# Redesigning a minibinder against a SnoaL-like protein

The target is a bacterial SnoaL-like domain-containing protein.

Target sequence: MTDISLQTLLDERDITRGLSRFARVLDTKSWDQLGEVFAADLRFDYGTGVEQHGMAELRDNMTRFLDKCGGTQHLIGSILVDVDGDRATSRAYVQARHQRTGDHAGPVFDSNGEYIDQWERRAEGWRIVRRDARWASQTGDPAIIGAGNSELG

Starting minibinder: RRIRRPLEDPNLFNFLFAIVANSDFEISPSTEGDQYEVDEDARTLTLNWAGYEFIAKLTPKQQEAVLRRVL

Co-folded model of the target and the binder:
Amino acid sequence: MTDISLQTLLDERDITRGLSRFARVLDTKSWDQLGEVFAADLRFDYGTGVEQHGMAELRDNMTRFLDKCGGTQHLIGSILVDVDGDRATSRAYVQARHQRTGDHAGPVFDSNGEYIDQWERRAEGWRIVRRDARWASQTGDPAIIGAGNSELG
Amino acid sequence: RRIRRPLEDPNLFNFLFAIVANSDFEISPSTEGDQYEVDEDARTLTLNWAGYEFIAKLTPKQQEAVLRRVL
């Protein structure tokens, strides 16, 4: 039987809370708080095969999609965490519901997938240093996430 | 070159939609069936899905990723 240290249990709890904080940052659009979850030097691939780097590109990635819709709710679940000293990995499902701006009763658009994350223990706590997103399904009315057309010609 | 093909693979769809979602795109209603078109000269990806047409302007890195996947 392998004993699990108290530190490992606390680390797993902190990482799980980090994933919840990520969802709250997105759903409240608190973009200045992304650094509470992600390392400033992170690398990521959001399912496009294009690796991106750093906080500016992460913010652009999030705002390009989320600022065009109304309310959202990102639910994180089915979480597995493996801690190895000052490094860890996690896998989690995400179900992300989107609604039109100003519409609380209309149709929705849902994106469902998985985050595969690598973490490091930093001075400020655990931070994601690599994220890979894998999308499994998109359902509902995709017009909800469309770029708002203006009267531009 | 223009490549136009039906969308019959859910993994390809999820990839192409991720590209569209991370691009500057326009959306309009469409009666076309599920399909995609890559226009190399224009650097665009057109995705027809769920009764809509998405037309995405791709960065050079996005175009490279799309062409690598579909060629």
């Amino acid at each position: 039987m392998t004993d699990i240290s108290l530190q490992t249990l606390l680390d797993e709890r902190d990482i799980t809370r980090g994933l919840s904080r990520f969802a709250r940052v997105l759903d409240t659009k608190s973009w200045d708080q992304l650094g509470e979850v992600f390392a400033a030097d992170l690398r990521f691939d959001y399912g496009t095969g294009v690796e991106q780097h750093g906080m500016a590109e992460l913010r652009d990635n999030m705002t390009r999609f989320l600022d065009k819709c109304g309310g959202t709710q990102h639910l994180i679940g089915s979480i597995l965490v493996d801690v190895d000293g000052d490094r860890a990995t996690s896998r989690a499902y995400v179900q992300a519901r989107h609604q039109r701006t100003g519409d609380h009763a209309g149709p929705v658009f849902d994106s469902n997938g998985e985050y595969i994350d690598q973490w490091e223990r930093r001075a400020e706590g655990w931070r994601i240093v690599r994220r890979d997103a894998r999308w499994a399904s998109q359902t509902g009315d995709p017009a909800i996430i469309g770029a708002g057309n203006s009267e531009l010609g | 070159r223009r490549i136009r093909r039906p969308l019959e693979d859910p993994n390809l769809f999820n990839f192409l939609f991720a590209i569209v979602a991370n691009s500057d795109f326009e959306i309009s209603p469409s009666t076309e069936g599920d399909q995609y078109e890559v226009d190399e000269d224009a650097r665009t990806l057109t995705l027809n899905w769920a009764g809509y047409e998405f037309i995405a302007k791709l960065t050079p890195k996005q175009q490279e990723a799309v062409l690598r996947r579909v060629l």

All structures and outcomes here are computed rather than measured, so read every effect on binding as a prediction.

## The first helix and the neighbouring strands

If you make F17Y+I19H+N22L+Y52F in the starting binder, predicted binding falls sharply. In the start, binder Phe17 rests against target Phe109, Gln138 and Ile145, and binder Ile19 against target Thr48, while binder Asn22 only grazes the surface. Binder Tyr52 hydrogen-bonds to target Asp141, which a phenylalanine side chain cannot do. The mutant cannot be placed reliably on the target, so its contacts are unknown and no single mutation can be blamed. The start remains the incumbent, the best design so far.

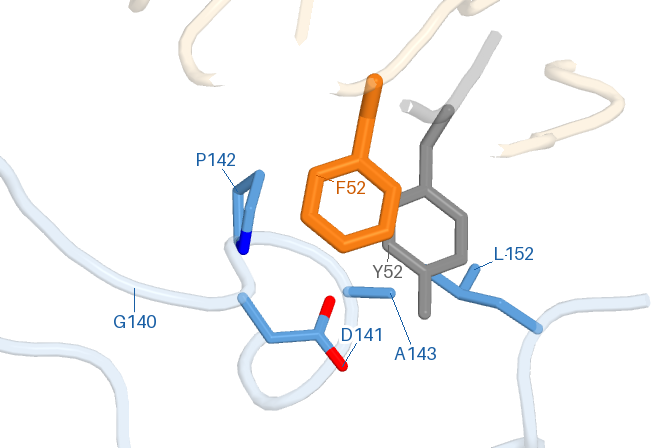
Y52F beside target Asp141, Pro142 and Ala143, with the old side chain in gray, the new one in orange and target residues in blue. Each close-up shows one of several predicted models, with close polar atoms joined by dashes; a bond that most other predictions lack is treated as absent in the text.

With N14Y+F17N+W49Y+R68N, modelled binding comes out far weaker than for the incumbent. Binder Asn14 hydrogen-bonds to the backbone of target Trp135 and Ala136, and tyrosine keeps only the Ala136 bond. Binder Asn17 trades the phenylalanine's packing for a hydrogen bond to target Gln138. Binder Tyr49 still meets target Pro142 but, unlike tryptophan, misses Phe109 and Gln138, and R68N removes a marginal contact. Lost nonpolar packing is a plausible cause, though the mutations cannot be separated.

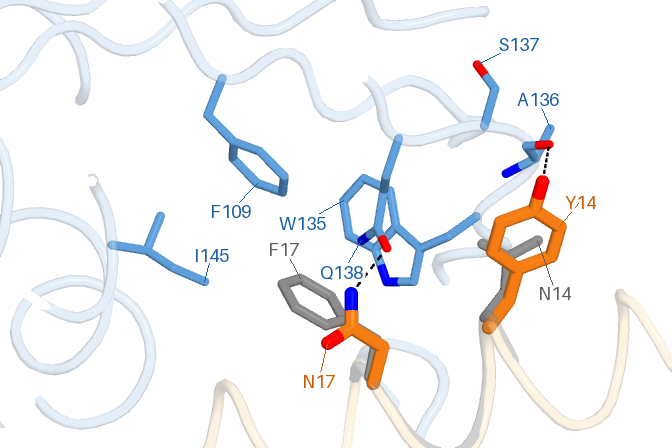
N14Y and F17N with target Phe109, Trp135 to Gln138, and Ile145.

Built from the incumbent, the F13V+F17Y+I27R+A50V mutant is predicted to be much the weaker binder. The binder residues replaced are all nonpolar, with Phe13 and Phe17 meeting target Gln138, and Ile27 and Ala50 lying by target Pro142. No dependable bound arrangement emerges. F17Y recurs from the first mutant, which casts suspicion on the added hydroxyl without isolating it.

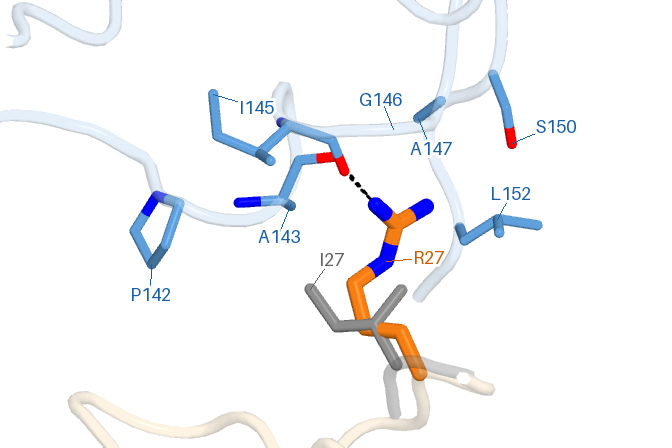
I27R near target Pro142, Ala143, Ile145 and Gly146.

F13M, compared with the incumbent, is predicted to enhance affinity. Methionine lies against target Gln138 as phenylalanine does, and farther along the helix binder Asn22 gains a hydrogen bond to target Asn61. Perhaps replacing the benzene ring lets the helix settle differently. This mutant becomes the incumbent.

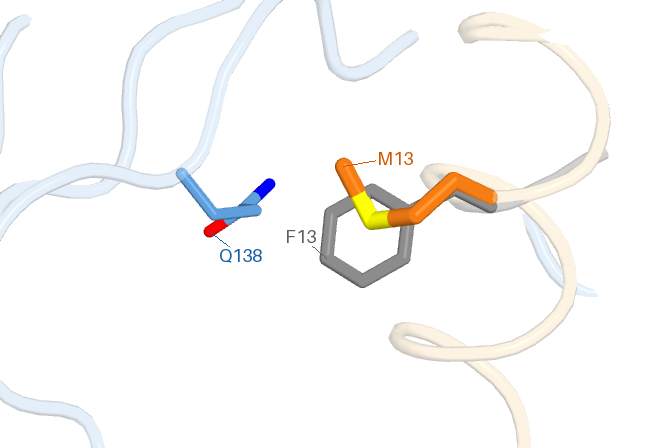
F13M beside target Gln138.

Checked in silico, M13H+F15R+N22Q+Q62K looks like an upgrade. Binder His13 hydrogen-bonds to target Gln138 where methionine only leans on it, and binder Asn14 picks up a bond to the same residue. Binder Arg15 keeps the contact with target Thr48 and adds a bond to the backbone of Gly47. Binder Gln22, a methylene longer than asparagine, shifts its bond from target Asn61 to the backbone of Tyr46 while resting against Thr48 and Asn61. Binder Lys62, like the glutamine before it, only brushes target Val50.

Loops often leave backbone groups free for polar partners, so the new hydrogen bonds are a reasonable explanation, but the credit belongs to the set. All four mutations carry forward in the new incumbent.

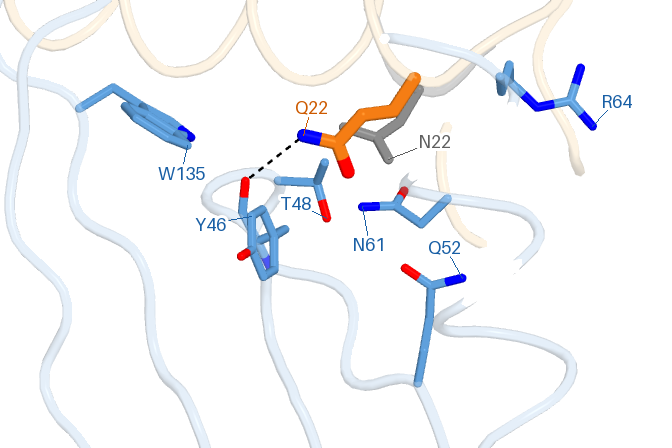
N22Q among target Tyr46, Thr48, Asn61 and Arg64.

If you make N14R in this binder, computed binding drops steeply. Arginine still bonds to the backbone of target Trp135 and Ala136, but gives up the packing against Trp135 and the bond to Gln138. Binder His13 also loses its bond to target Gln138. The site seems to suit a compact amide, which can both donate and accept hydrogen bonds without disturbing its neighbours.

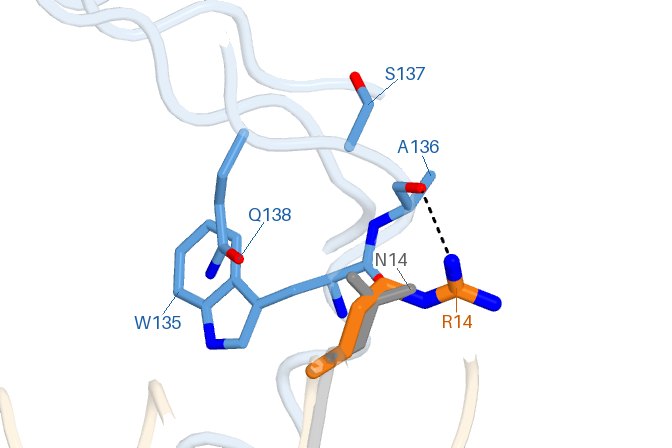
N14R against target Trp135, Ala136, Ser137 and Gln138.

With H13S+N14L+I19L+Q22Y, predicted binding comes out weaker than for the incumbent. Binder Ser13 loses steady contact, and binder Leu14 touches target Ala136 and Ser137 without the asparagine's hydrogen bonds. Binder Leu19 stays on target Thr48, while binder Tyr22 lies against target Tyr46, Asn61 and Phe65 but lacks the glutamine's backbone bond. The new packing apparently fails to repay the lost polar contacts.

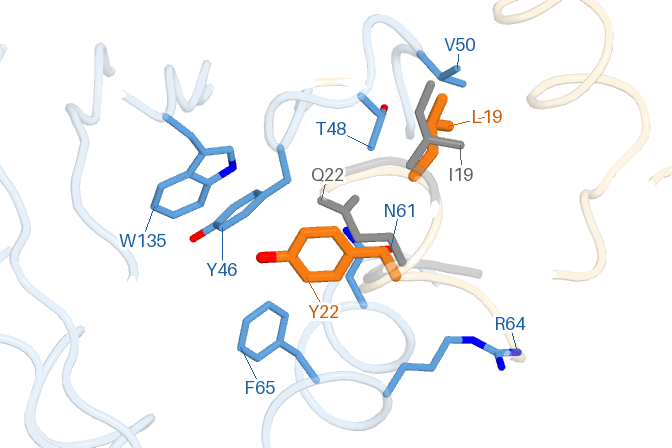
Q22Y and I19L with target Tyr46, Thr48, Asn61 and Phe65.

## The binder surface around the interface

The Q35S mutant, built from the incumbent, is predicted to bind neither more strongly nor more weakly. Neither side chain at this strand position holds a contact with the target. Binder Gln22 gains some packing against target Tyr46, to no evident benefit, and the mutation is not kept.

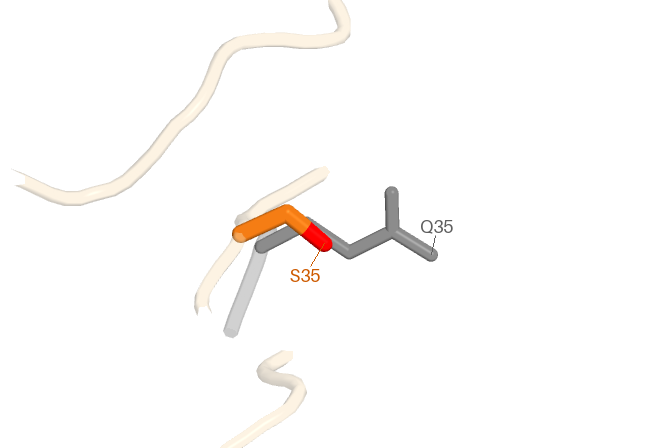
Q35S, with no target residue close enough to draw.

E53R, compared with the incumbent, is expected to preserve affinity. Binder Tyr52 and Phe54 both touch target Pro142, but side chains alternate faces along a strand, and neither glutamate nor arginine between them engages the target. The incumbent stays.

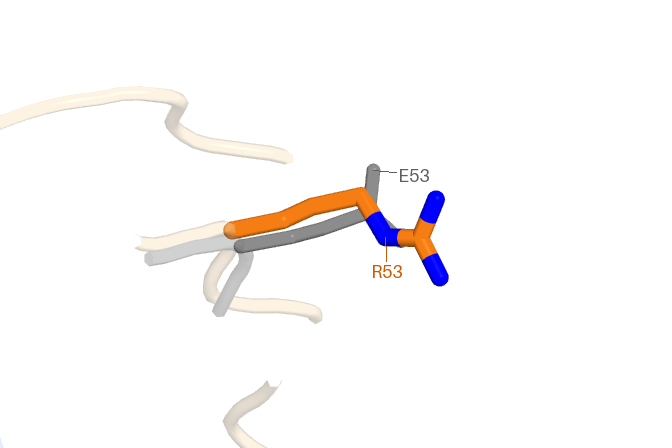
E53R, with no target residue in drawing range.

Checked computationally, E8R looks like a wash. This binder loop position has no lasting target contact before or after, which probably explains why reversing its charge matters so little. The binder keeps Glu8.

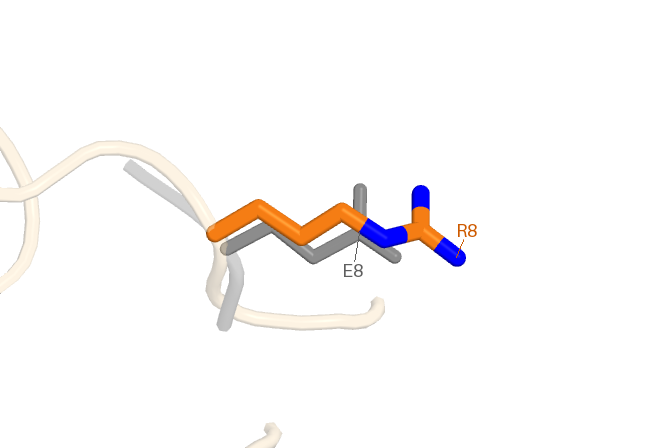
E8R on the binder, with no target residue near enough to show.

## The two helices and the loop beside binder Trp49

If you make A21S, predicted binding stays about where it is. Serine in the first helix meets target Phe65 just as alanine does, so a small side chain seems sufficient, with or without a hydroxyl. The incumbent is unchanged.

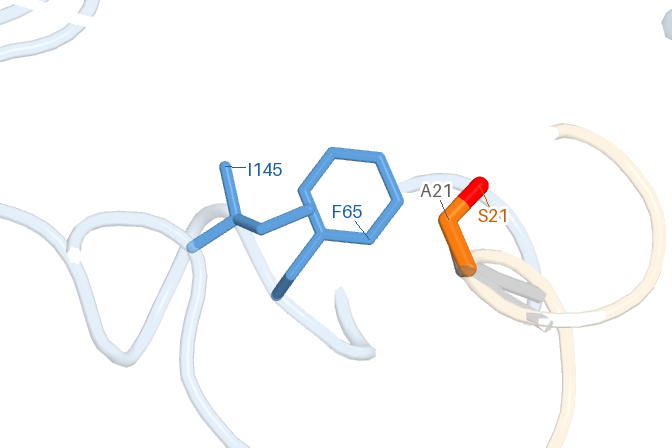
A21S beside target Phe65 and Ile145.

With A65L, modelled binding comes out far weaker than for the incumbent. Binder Ala65, in the second helix, only skims target Thr48 and Val50, whereas leucine presses against Val50. Meanwhile binder Gln22 leaves target Thr48 and gains a bond to Asn61. Extra bulk may shift the binder against this target loop, but the contacts do not explain so large a penalty: A21S loses the same Thr48 contact at no apparent cost.

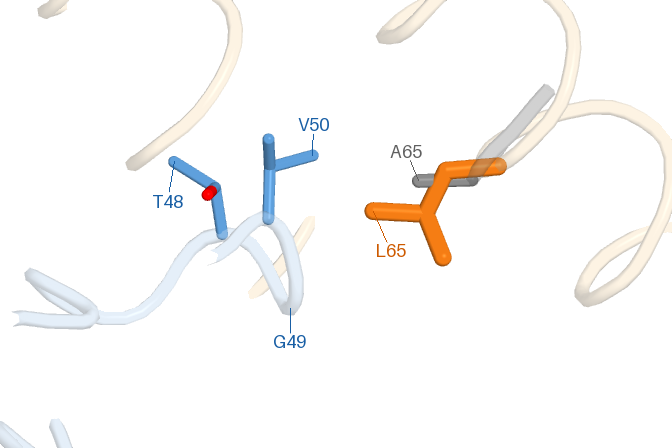
A65L facing target Thr48, Gly49 and Val50.

Made from the incumbent, the A50G mutant is predicted to be about an equal binder. Removing the methyl group from this binder loop leaves only a glancing touch on target Pro142. Binder Trp49, Tyr52 and Phe54 also cover that proline, which may make the methyl dispensable. The mutation is not adopted.

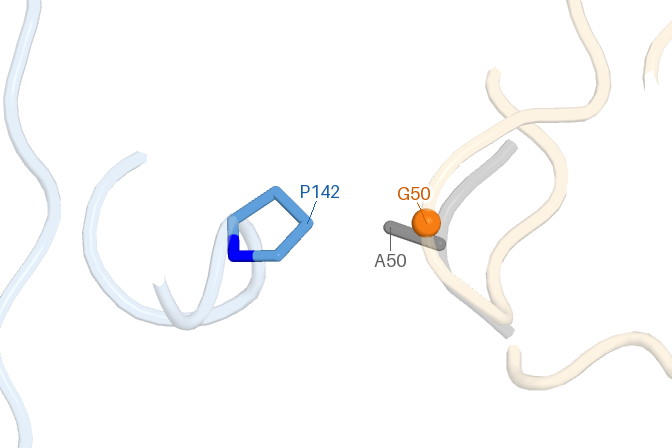
A50G next to target Pro142.

A18F+I19E+F25L+K61M, compared with the incumbent, is predicted to reduce affinity greatly. Binder Ala18 sits against target Gly47, whereas phenylalanine reaches to target Phe65, Trp135 and Gln138. Binder Glu19 puts a charge against target Thr48, F25L moves a contact from target Gly146 to Ile145, and K61M loosens the contact with target Val50.

Despite new hydrogen bonds to target Asn61 and Lys68, binder His13 loses its bond to target Gln138, and binder Asn14 lets go of target Ala136. A large ring could be levering the helix away, although any of the four mutations may contribute.

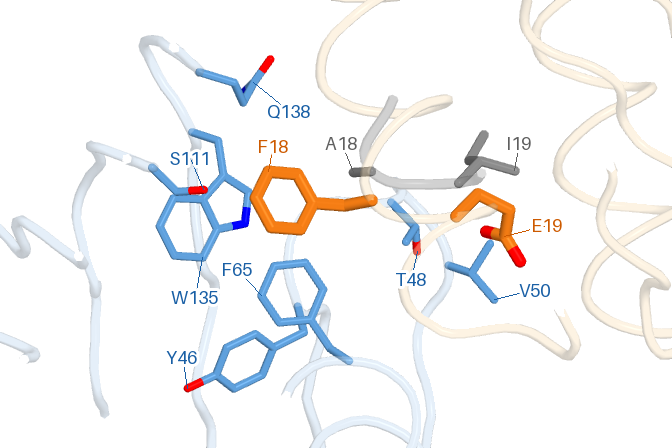
A18F and I19E among target Thr48, Phe65, Trp135 and Gln138.

Checked in silico, A65Y looks like a downgrade. Tyrosine lies against target Gly49 and Val50, on a loop that alanine scarcely reaches, and binder Arg15 and Ala18 gain contacts with the same loop. Binder Gln22 shifts as it does with A65L. Both larger residues thus add contact yet fare worse, suggesting that the fit favors alanine. Size alone cannot explain why tyrosine costs less than leucine.

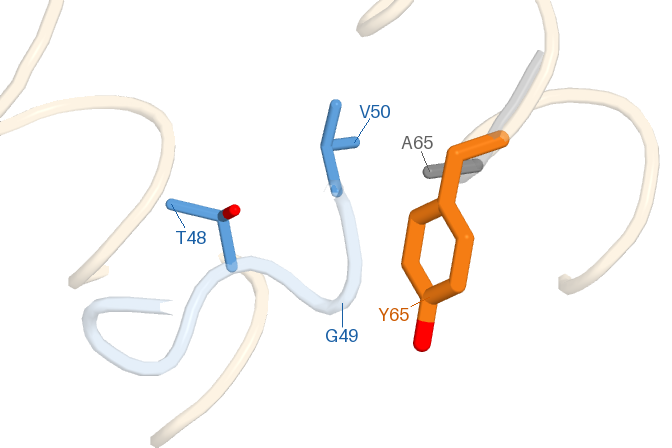
A65Y beside target Thr48, Gly49 and Val50.

If you make E8V+H13Q+R15M+T44I, predicted binding goes down a long way. Binder Glu8 and Thr44 have no regular target partners, whereas binder His13 and Arg15 hydrogen-bond to target Gln138 and Gly47, respectively. The helix mutations are the natural suspects, especially as methionine cannot replace arginine as a donor. The mutant's placement is too uncertain to confirm this, and the incumbent stands.

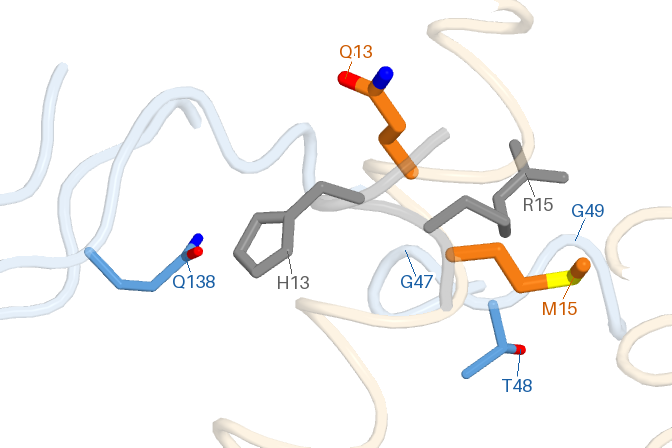
R15M and H13Q laid onto the incumbent's pose, with target Gly47, Thr48, Gly49 and Gln138.

## The aromatic residues facing target Pro142 to Gly146

With F25Y, computed binding comes out about equal to the incumbent's. Binder Phe25, on a strand, rests against target Gly146, while tyrosine instead hydrogen-bonds to the backbone of target Ile145. The new bond may merely offset the lost packing and the cost of taking a hydroxyl out of water. Phenylalanine stays.

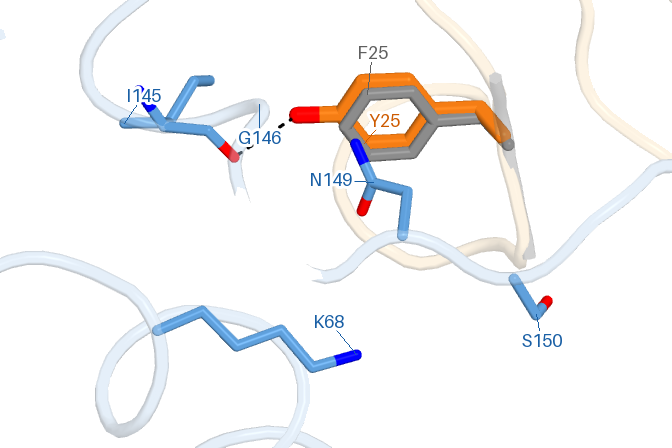
F25Y near target Lys68, Ile145 and Gly146.

The A21V+Q22N+W49F+F54H mutant, built from the incumbent, is predicted to be a far weaker binder. Binder Val21 touches target Ile145 as well as Phe65, and binder His54 remains on target Pro142. However, binder Asn22 lacks the bond to the backbone of target Tyr46, and binder Phe49 keeps target Pro142 but loses Phe109 and Gln138. This echoes W49Y and suggests that tryptophan's larger ring system spans the patch better, though neither replacement is tested alone.

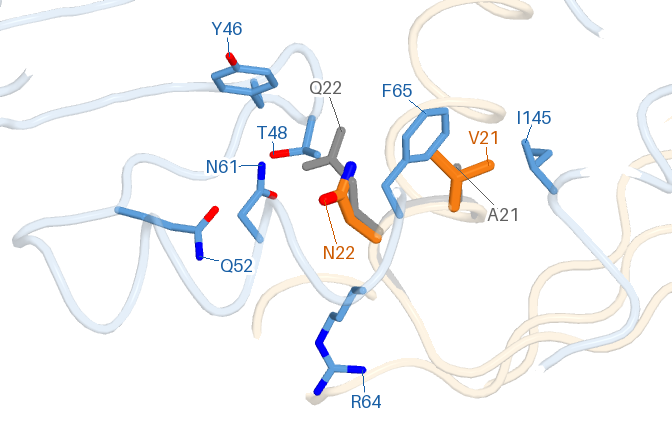
Q22N and A21V with target Tyr46, Thr48, Phe65 and Ile145.

## The whole interface

The best design overall is the incumbent produced by F13M and then M13H+F15R+N22Q+Q62K. It differs from the start by F13H+F15R+N22Q+Q62K, is predicted to bind more strongly, and has a confidently modelled interface.

Final sequence: RRIRRPLEDPNLHNRLFAIVAQSDFEISPSTEGDQYEVDEDARTLTLNWAGYEFIAKLTPKKQEAVLRRVL

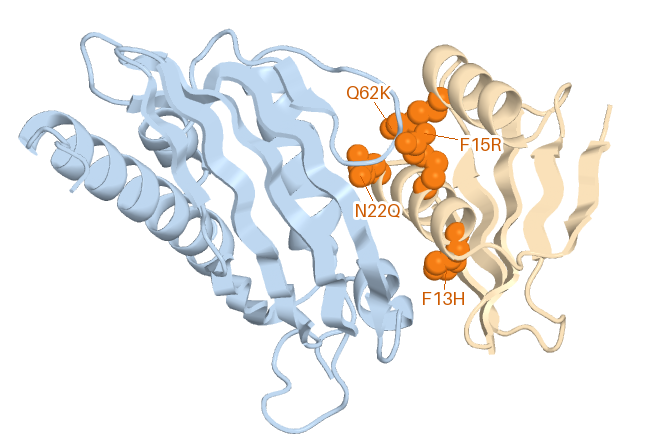
The final complex, with the target in pale blue, the binder in pale orange and the side chains that differ from the start as orange spheres.

The predictions favor a first helix that combines hydrogen bonding with a nonpolar centre. Binder Asn14, bonded to the target strand at Trp135, Ala136 and Gln138, has the clearest support, since every mutant replacing it fares worse, including N14R alone. Binder His13, Arg15 and Gln22 are favored as a group, offering polar partners to target Gln138 and the backbone of Gly47 and Tyr46.

For packing, the models favor binder Phe17 and Trp49 over target Phe109 and Gln138, and binder Tyr52 and Phe54 around target Pro142, with the tyrosine also bonded to target Asp141. They likewise favor a small binder Ala18 and an aliphatic Ile19 against target Gly47 and Thr48. These preferences rest on contacts and combined mutations. Binder Asp24 forms a salt bridge with target Arg64, but its contribution is untested.

Binder position 21 tolerates alanine or serine, 25 phenylalanine or tyrosine, and 50 alanine or glycine, while the single mutations at 8, 35 and 53 bring no predicted gain. The predictions argue against enlarging binder Ala65 and, less directly, against enlarging Ala18, making Phe17 more polar, shrinking Trp49, or trading the first helix's hydrogen bonds for extra bulk.